# Editing an antibody Fv against a YraN family protein

The target is a YraN family protein from Anaerotignum, possibly a single domain of it. Its site spans a helix, a strand and neighbouring loops, where hydrophobic side chains lie among charged ones.

Target: MKNLRPQEGDTTTDKGGRGETLAAKQMQKMGYEILERNFHALRGEIDIIAKKENTIVFTEVKYRKNETMGTPAEAVDSRKQQNIIRAAKAYIAQECLMEMGYDFRFDVAEVLTSEEKTYFRYTEDAFRLSE

Starting Fv: VH: QVQLQESGAELVRPGASVKLSCKASGYTYTSSSMNWVKQRPGQGLEWIGNIDTRDDKINYNQKFKDKATLTVDKSSNTAYIQLSSPTSEDSAVYYCTRTIFFFYYWGQGTTLTVSA VL: DIQLTQSPALMSASPGEKVTMTCSASSSVLDVYWYQQKPRSSPKPWIYLTSFLISGVPARFSGSGSGTSYSLTISSMEAEDAATYYCQQDDSGLYTFGGGTKLELK

Structure prediction before any mutation:
Amino acid sequence: MKNLRPQEGDTTTDKGGRGETLAAKQMQKMGYEILERNFHALRGEIDIIAKKENTIVFTEVKYRKNETMGTPAEAVDSRKQQNIIRAAKAYIAQECLMEMGYDFRFDVAEVLTSEEKTYFRYTEDAFRLSE
Amino acid sequence: QVQLQESGAELVRPGASVKLSCKASGYTYTSSSMNWVKQRPGQGLEWIGNIDTRDDKINYNQKFKDKATLTVDKSSNTAYIQLSSPTSEDSAVYYCTRTIFFFYYWGQGTTLTVSA
Amino acid sequence: DIQLTQSPALMSASPGEKVTMTCSASSSVLDVYWYQQKPRSSPKPWIYLTSFLISGVPARFSGSGSGTSYSLTISSMEAEDAATYYCQQDDSGLYTFGGGTKLELK
């Protein structure tokens, strides 16, 4: 894991934007093609939309302070899950993806900081449509 | 592309257990559940339940919890519904349908007739 | 469990008439989905997320609503629109269909 330093201008939005950019870069190293970032629809938001092989993933990015790789992954709360799923449904309609035979998955990317070091953790299939 | 092929029509006696199948082909997947829907002649659609093909989690409509048993054979990508102790009320068309986000892919339906 | 009540159960319309049918939920839902079914055929997905038309659905169809009240509208009836229409909701992975509205050509 690389040590990363956020820019000055320390707001929640600024920190979130840097965490999201780091997550997108790490996902690209994992073989994902980034399709869209910060997609908004139907009162929901998806931080990163990406593709790997025949799977389109909708990834929530979380920034967690004072955490290490040994810490259990943080769950996405039920209301947030519903909002992400609804936005994903809108994206699929907008991009005409329903008949193209893709798989769809909801993932979580965590940017973890501890002792001025930054770690990345990626959880595939973090929640599902029927939960 | 994605296809759901259901087993052929069945005629059974009251009380004889019956098992209907639905084979999925194409690039469907691991992010969706297989659903079963009942439709009696001239009647509306009733959701029976679903089974998640990755972890075998089953959700039933309460009405069908003691009537239907859902299973999946992952190696053949085939889902099954078994109906216990069929009566004439179980005579219906049974659809399988796959939830990508709603019931987008439907099988052709299997007609079950429970003879008097 | 959320109950969906469709009204009317049966209706007729002449070519060119505006058609509106409703789907009422017993408690608030985020969206409903609509299906068209003709005799001896599987249901076809028709309207997605309350208001998005599935590919190939004629533009004369529209969907609207929120909370507990949803509708499907045909701006000008055509003969091919004669069918039964079902609404559906997916609250927390438990799916419920309405009882259907049968639309006949007058």

Binder residues carry H: or L: for the heavy or light chain, target residues have no prefix, and numbering is sequential along each chain. All structures, and all verdicts on binding, are computed rather than measured.

At the outset, H:F101 in CDR-H3 nestles among K89, I92, F104, F106 and L129. Light-chain aspartates pair with R86 and K89 on the helix, while CDR-H2 meets the loop bearing R128. Each round builds on the running best, and its edits carry forward only if they improve on it.

## Round 1: H:Y27E and L:D90Y

H:Y27 in CDR-H1 has no steady contact, while L:D90 in CDR-L3 forms a salt bridge with K89. The modelled interaction gets much weaker, and no reliable pose emerges. Trading the lysine's charge partner for a bulky ring is a plausible cause, though the two edits cannot be separated.

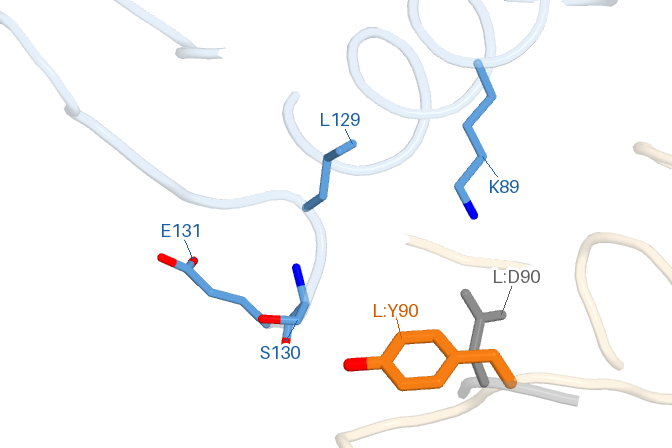
L:D90Y, with the old side chain gray, the new one orange, and target residues K89, L129, S130 and E131 blue. Dashes in these pictures mark polar contacts in a single prediction; the text counts only contacts that most of the models share.

## Round 2: H:S33T and H:D55S

H:S33 in CDR-H1 makes no lasting contact, and H:D55 in CDR-H2 pairs with R128. The modelled interaction is about unchanged. The threonine grazes R128 and S130, and the serine gives up the salt bridge. New hydrogen bonds from the CDR-H1 backbone to R128 may compensate.

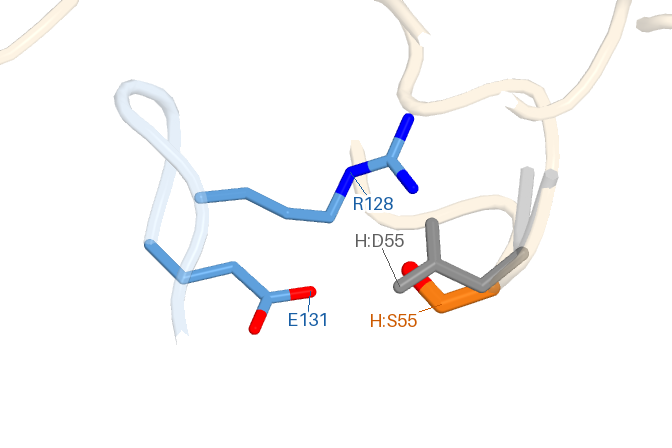
H:D55S beside R128 and E131.

## Round 3: H:R54K and H:Y104Q

H:R54 in CDR-H2 bridges to D125 and lies against R128. H:Y104 in CDR-H3 covers M98 and E99, hydrogen-bonding to the latter. Together the edits weaken the modelled interaction. Lysine keeps the bridge and stays near R128's like charge, but no longer packs there. Glutamine retains only M98, and H:Y105 loses its bond to that residue's backbone. Broad, flat side chains may cover these loops better.

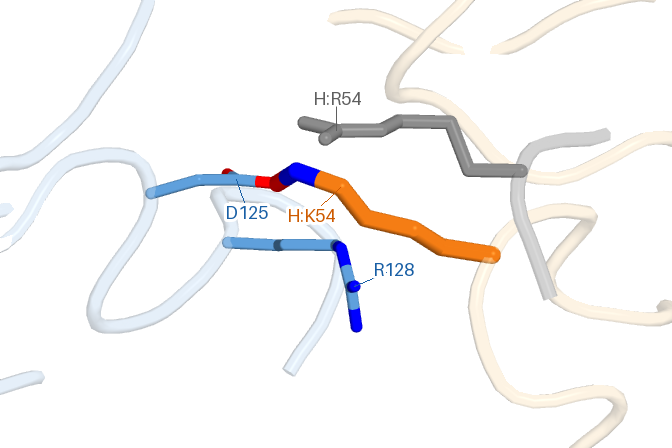
H:R54K with D125 and R128.

## Round 4: H:I100V

H:I100 in CDR-H3 rests on F104 in the strand. Shortening it leaves the modelled interaction much as it was. Valine still reaches F104, so the extra carbon appears dispensable.

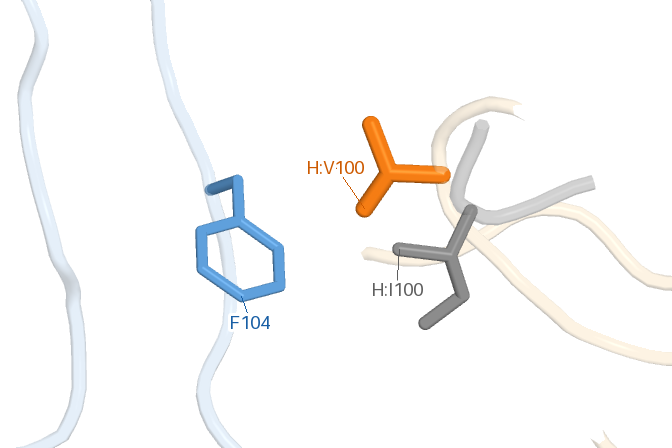
H:I100V next to F104.

## Round 5: H:Y27L and L:I54K

Neither H:Y27 nor L:I54, in CDR-L2, touches the target steadily. The modelled interaction holds about level. Leucine also finds no partner, and lysine only brushes E99, apparently too loosely for their opposite charges to help.

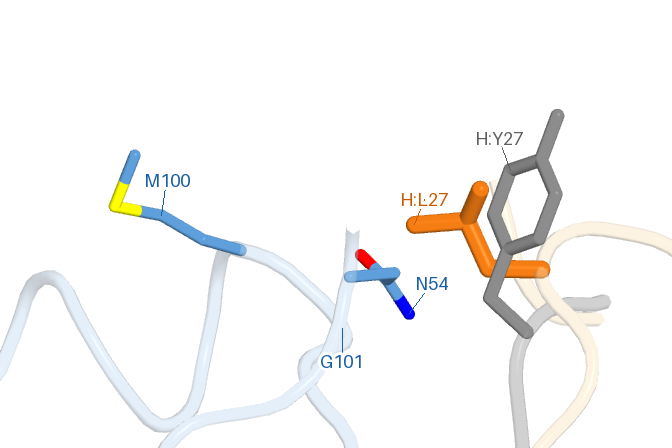
H:Y27L with N54, M100 and G101.

## Round 6: H:D52Y and H:I100V

H:D52 in CDR-H2 forms a salt bridge with R128, and H:I100 sits on F104. The modelled interaction gets stronger, and both edits enter the running best. In a shifted pose, tyrosine lies against R128, valine meets L129, and H:R54 gains a bridge to E124, although H:Y104 and H:Y105 let go of M98. Since valine alone makes little difference, tyrosine probably drives the gain, perhaps by offering the arginine an aromatic face.

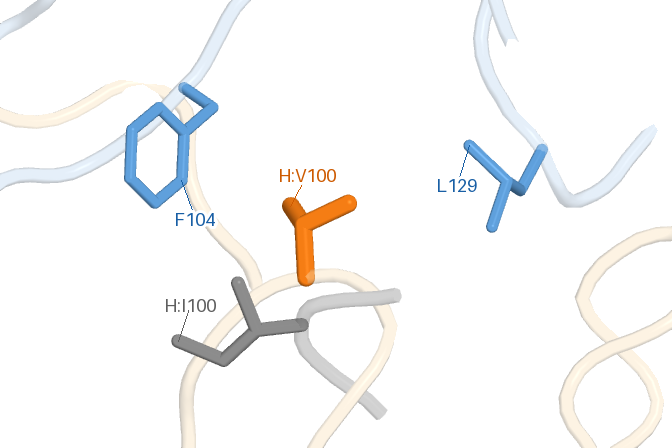
H:I100V with F104 and L129.

## Round 7: L:Y95F

L:Y95 in CDR-L3 just skims L129. Removing its hydroxyl makes no appreciable difference to the modelled interaction. Phenylalanine settles onto L129 and H:Y52 gains contact with S130, but L:S55 loses a hydrogen bond to E99, so the changes may cancel.

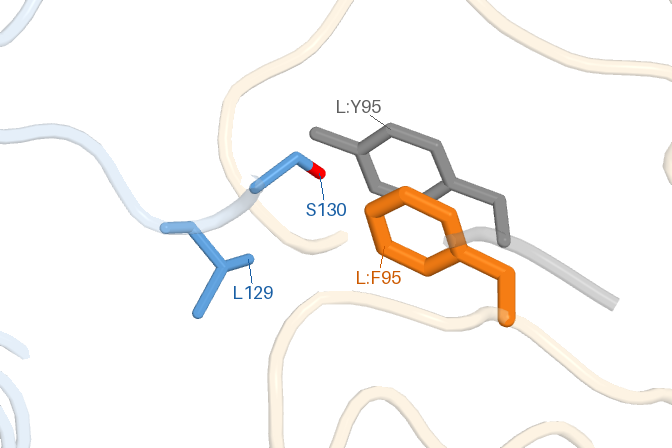
L:Y95F beside L129 and S130.

## Round 8: L:Y48R and L:Y95E

The framework residue L:Y48 leans on M98, and L:Y95 lies at the edge of L129. A far weaker modelled interaction follows, with no dependable pose. Both edits put charges beside hydrophobic side chains, where shedding water is likely to be costly.

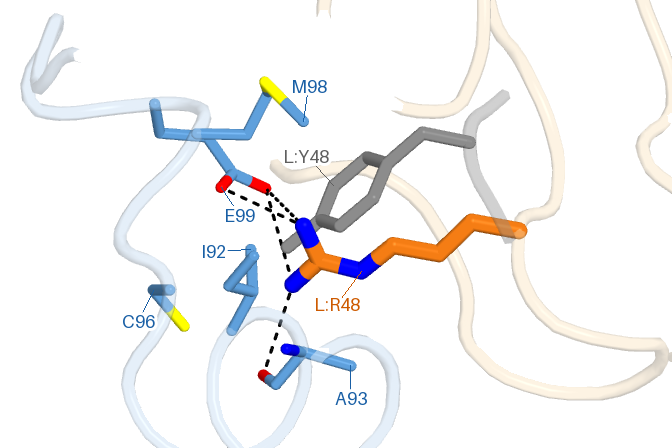
L:Y48R with I92, A93, M98 and E99.

## Round 9: H:F101K and L:G93Q

H:F101 contacts K89, I92 and L129, while the backbone of L:G93 in CDR-L3 hydrogen-bonds to L129 and S130. The modelled interaction weakens sharply, and the Fv cannot be placed with confidence. Lysine would bring a positive charge into a greasy patch beside K89, and glutamine might disrupt a close backbone approach. Either could be responsible.

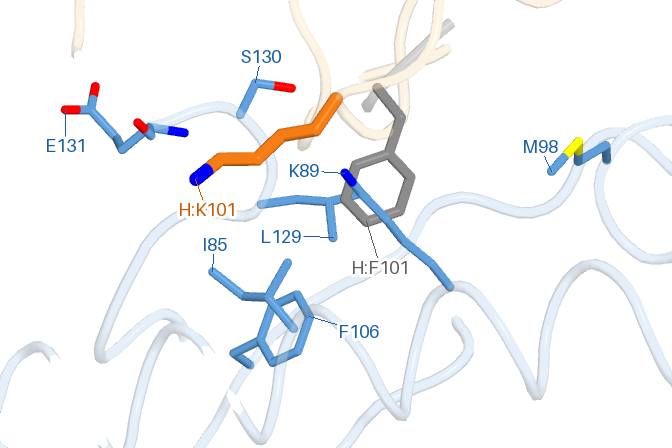
H:F101K among I85, K89, M98, F106 and L129.

## Round 10: L:L30D

L:L30 in CDR-L1 lies against R86 on the helix. This single edit strengthens the modelled interaction and joins the running best. Aspartate forms salt bridges with R86 and the loop residue R43, and neighbouring L:D31 also pairs with R43. Charge complementarity is the likely reason, since leucine can touch an arginine but cannot balance its charge.

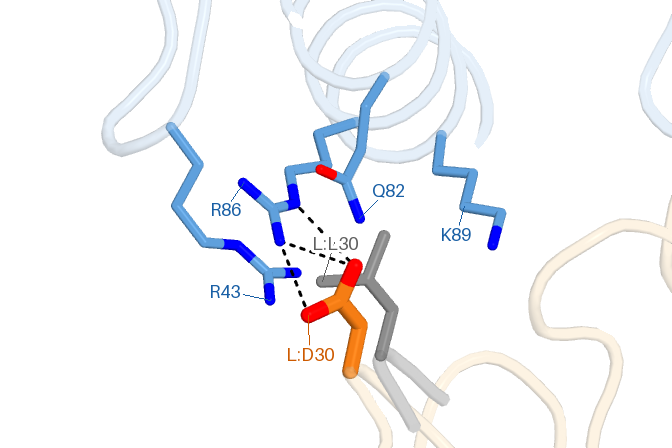
L:L30D with R43, Q82, R86 and K89.

## Round 11: H:S31D and H:Y52R

H:S31 in CDR-H1 touches R105, and H:Y52 covers R128 and S130. The modelled interaction comes out much weaker. The pose shifts, both new residues make only glancing contacts, and the bridges from H:R54 to E124 and L:D30 to R43 disappear. Repulsion between the new arginine and R128 may contribute, though the aspartate could share the blame.

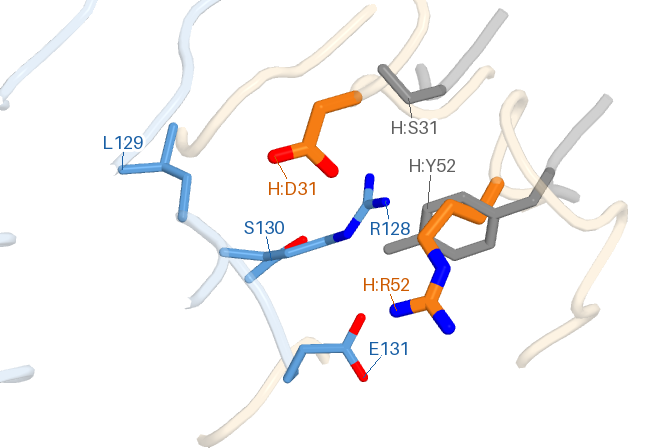
H:S31D and H:Y52R near R128, L129, S130 and E131, with the old binder laid onto the new pose.

## Round 12: H:Y105V and L:D30F

H:Y105 in CDR-H3 hydrogen-bonds to the backbone of G101, and L:D30 pairs with R43 and R86. Replacing both greatly weakens the modelled interaction. Valine has no steady contact, while phenylalanine touches Q82 and R86 but cannot form salt bridges. L:D31 loses R43 too. This fits a preference for acid beside the arginines, although the lost G101 bond may also matter.

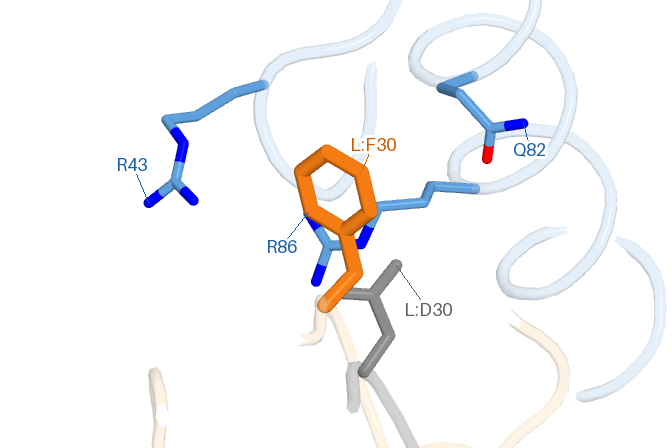
L:D30F with R43, Q82 and R86.

## Round 13: H:Y52F and H:Y105F

H:Y52 lies on R128 and S130, and H:Y105 bonds to G101. Without their hydroxyls, the modelled interaction gets weaker. H:F52 keeps R128 but loses S130, and H:F105 touches G101 without a hydrogen bond. At least one hydroxyl therefore seems useful.

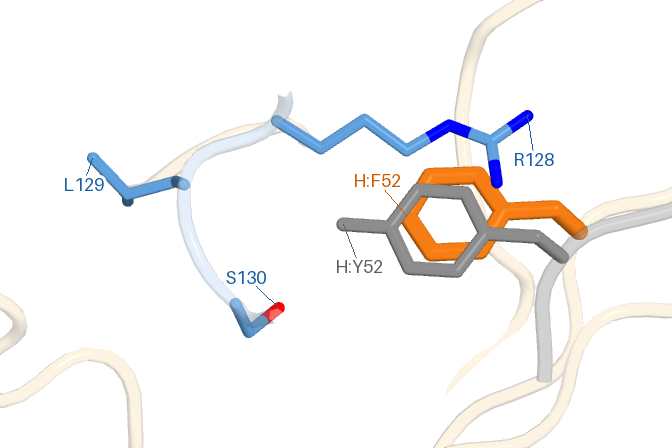
H:Y52F beside R128, L129 and S130.

## Round 14: H:Y29L and H:S32M

In CDR-H1, H:Y29 has no stable contact and H:S32 scarcely reaches D103. The modelled interaction grows stronger, making this the running best. Leucine rests against D103, while methionine lies on F104 and bonds to D103 through its backbone. H:Y52 also gains a bond to the S130 backbone. A closer fit along the strand probably explains the result, with credit going to the pair.

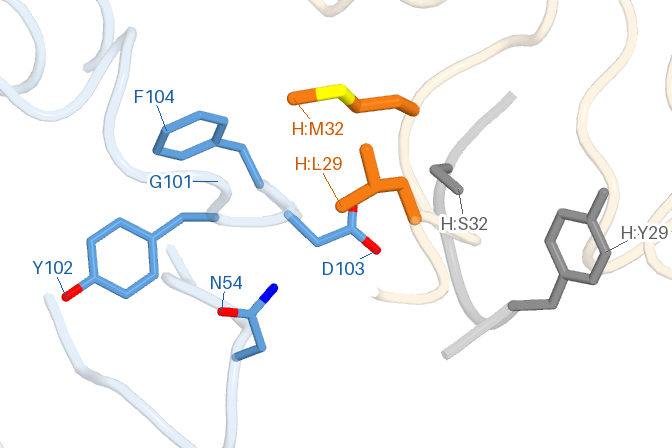
H:S32M and H:Y29L with N54, G101, Y102, D103 and F104.

## Round 15: H:Y52R and H:F101Y

H:Y52 engages R128 and S130, and H:F101 sits among K89, I92 and M98. The result is a much weaker modelled interaction. H:Y101 keeps those neighbours and adds a bond to the K89 backbone, but H:R52 hardly reaches S130, the pose shifts, and CDR-H1 loses contacts with D103. The echo of round 11 casts suspicion on the arginine, though neither round isolates it.

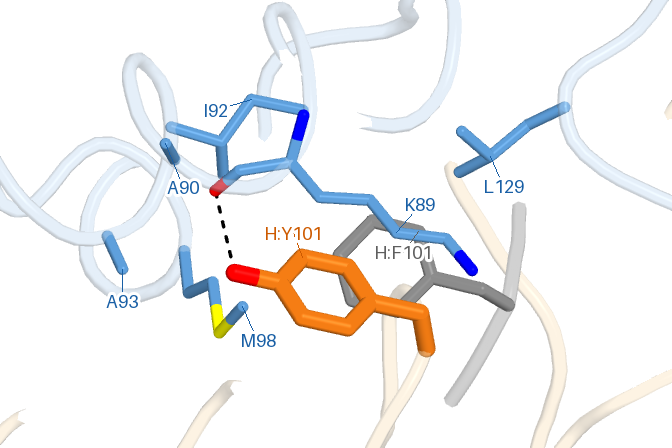
H:F101Y among K89, I92, A93, M98 and L129.

## Round 16: L:Y48F and L:Y95W

L:Y48 rests on A93 and M98, and L:Y95 lightly touches L129 and S130. The modelled interaction weakens, even though phenylalanine adds I92 and tryptophan presses onto L129 and S130. These local contacts do not explain the result. The cost may lie in the heavy chain, where H:M32 loses F104 and H:Y52 loses its bond to S130.

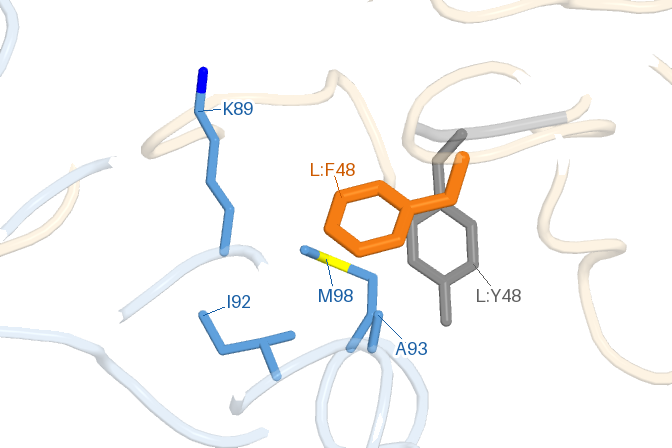
L:Y48F with K89, I92, A93 and M98.

## The resulting design

The best design comes from round 14 and carries H:Y29L, H:S32M, H:D52Y, H:I100V and L:L30D. Its modelled interaction is far stronger than the starting Fv's, and its interface is predicted with confidence.

Final Fv: VH: QVQLQESGAELVRPGASVKLSCKASGYTLTSMSMNWVKQRPGQGLEWIGNIYTRDDKINYNQKFKDKATLTVDKSSNTAYIQLSSPTSEDSAVYYCTRTVFFFYYWGQGTTLTVSA VL: DIQLTQSPALMSASPGEKVTMTCSASSSVDDVYWYQQKPRSSPKPWIYLTSFLISGVPARFSGSGSGTSYSLTISSMEAEDAATYYCQQDDSGLYTFGGGTKLELK

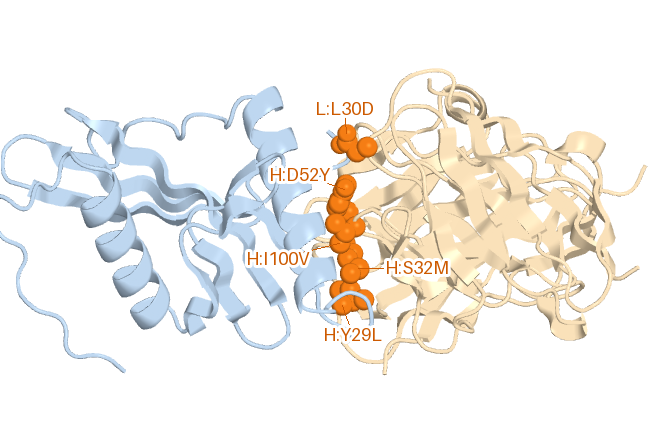
The whole final complex, with the target pale blue, the binder pale orange, and side chains that differ from the start as orange spheres.

## What this target wants

The predictions favor a hydrophobic centre with matched charges around it. The aromatic rings of H:F101, H:F102 and L:Y48 together cover I92, A93 and M98, while valine or isoleucine serves at H:100. Along the strand, leucine at H:29 with methionine at H:32 suits D103 and F104.

Around that centre, they favor acids facing basic residues, most clearly L:D30 against R43 and R86. L:D90 against K89 looks worth keeping, whereas the H:D55 bridge appears replaceable in the starting pose. Tyrosine is the preferred residue at H:52, against R128 and S130. H:R54, H:Y104, H:Y105 and L:G93 also seem best retained, though that evidence comes from paired edits.

The designs predicted to fare worst put charges in the hydrophobic centre, arginine at H:52, or aromatic rings in place of the acids at L:30 and L:90. Extra packing at L:95 brings no predicted gain, so a new contact needs weighing against what the rest of the interface gives up.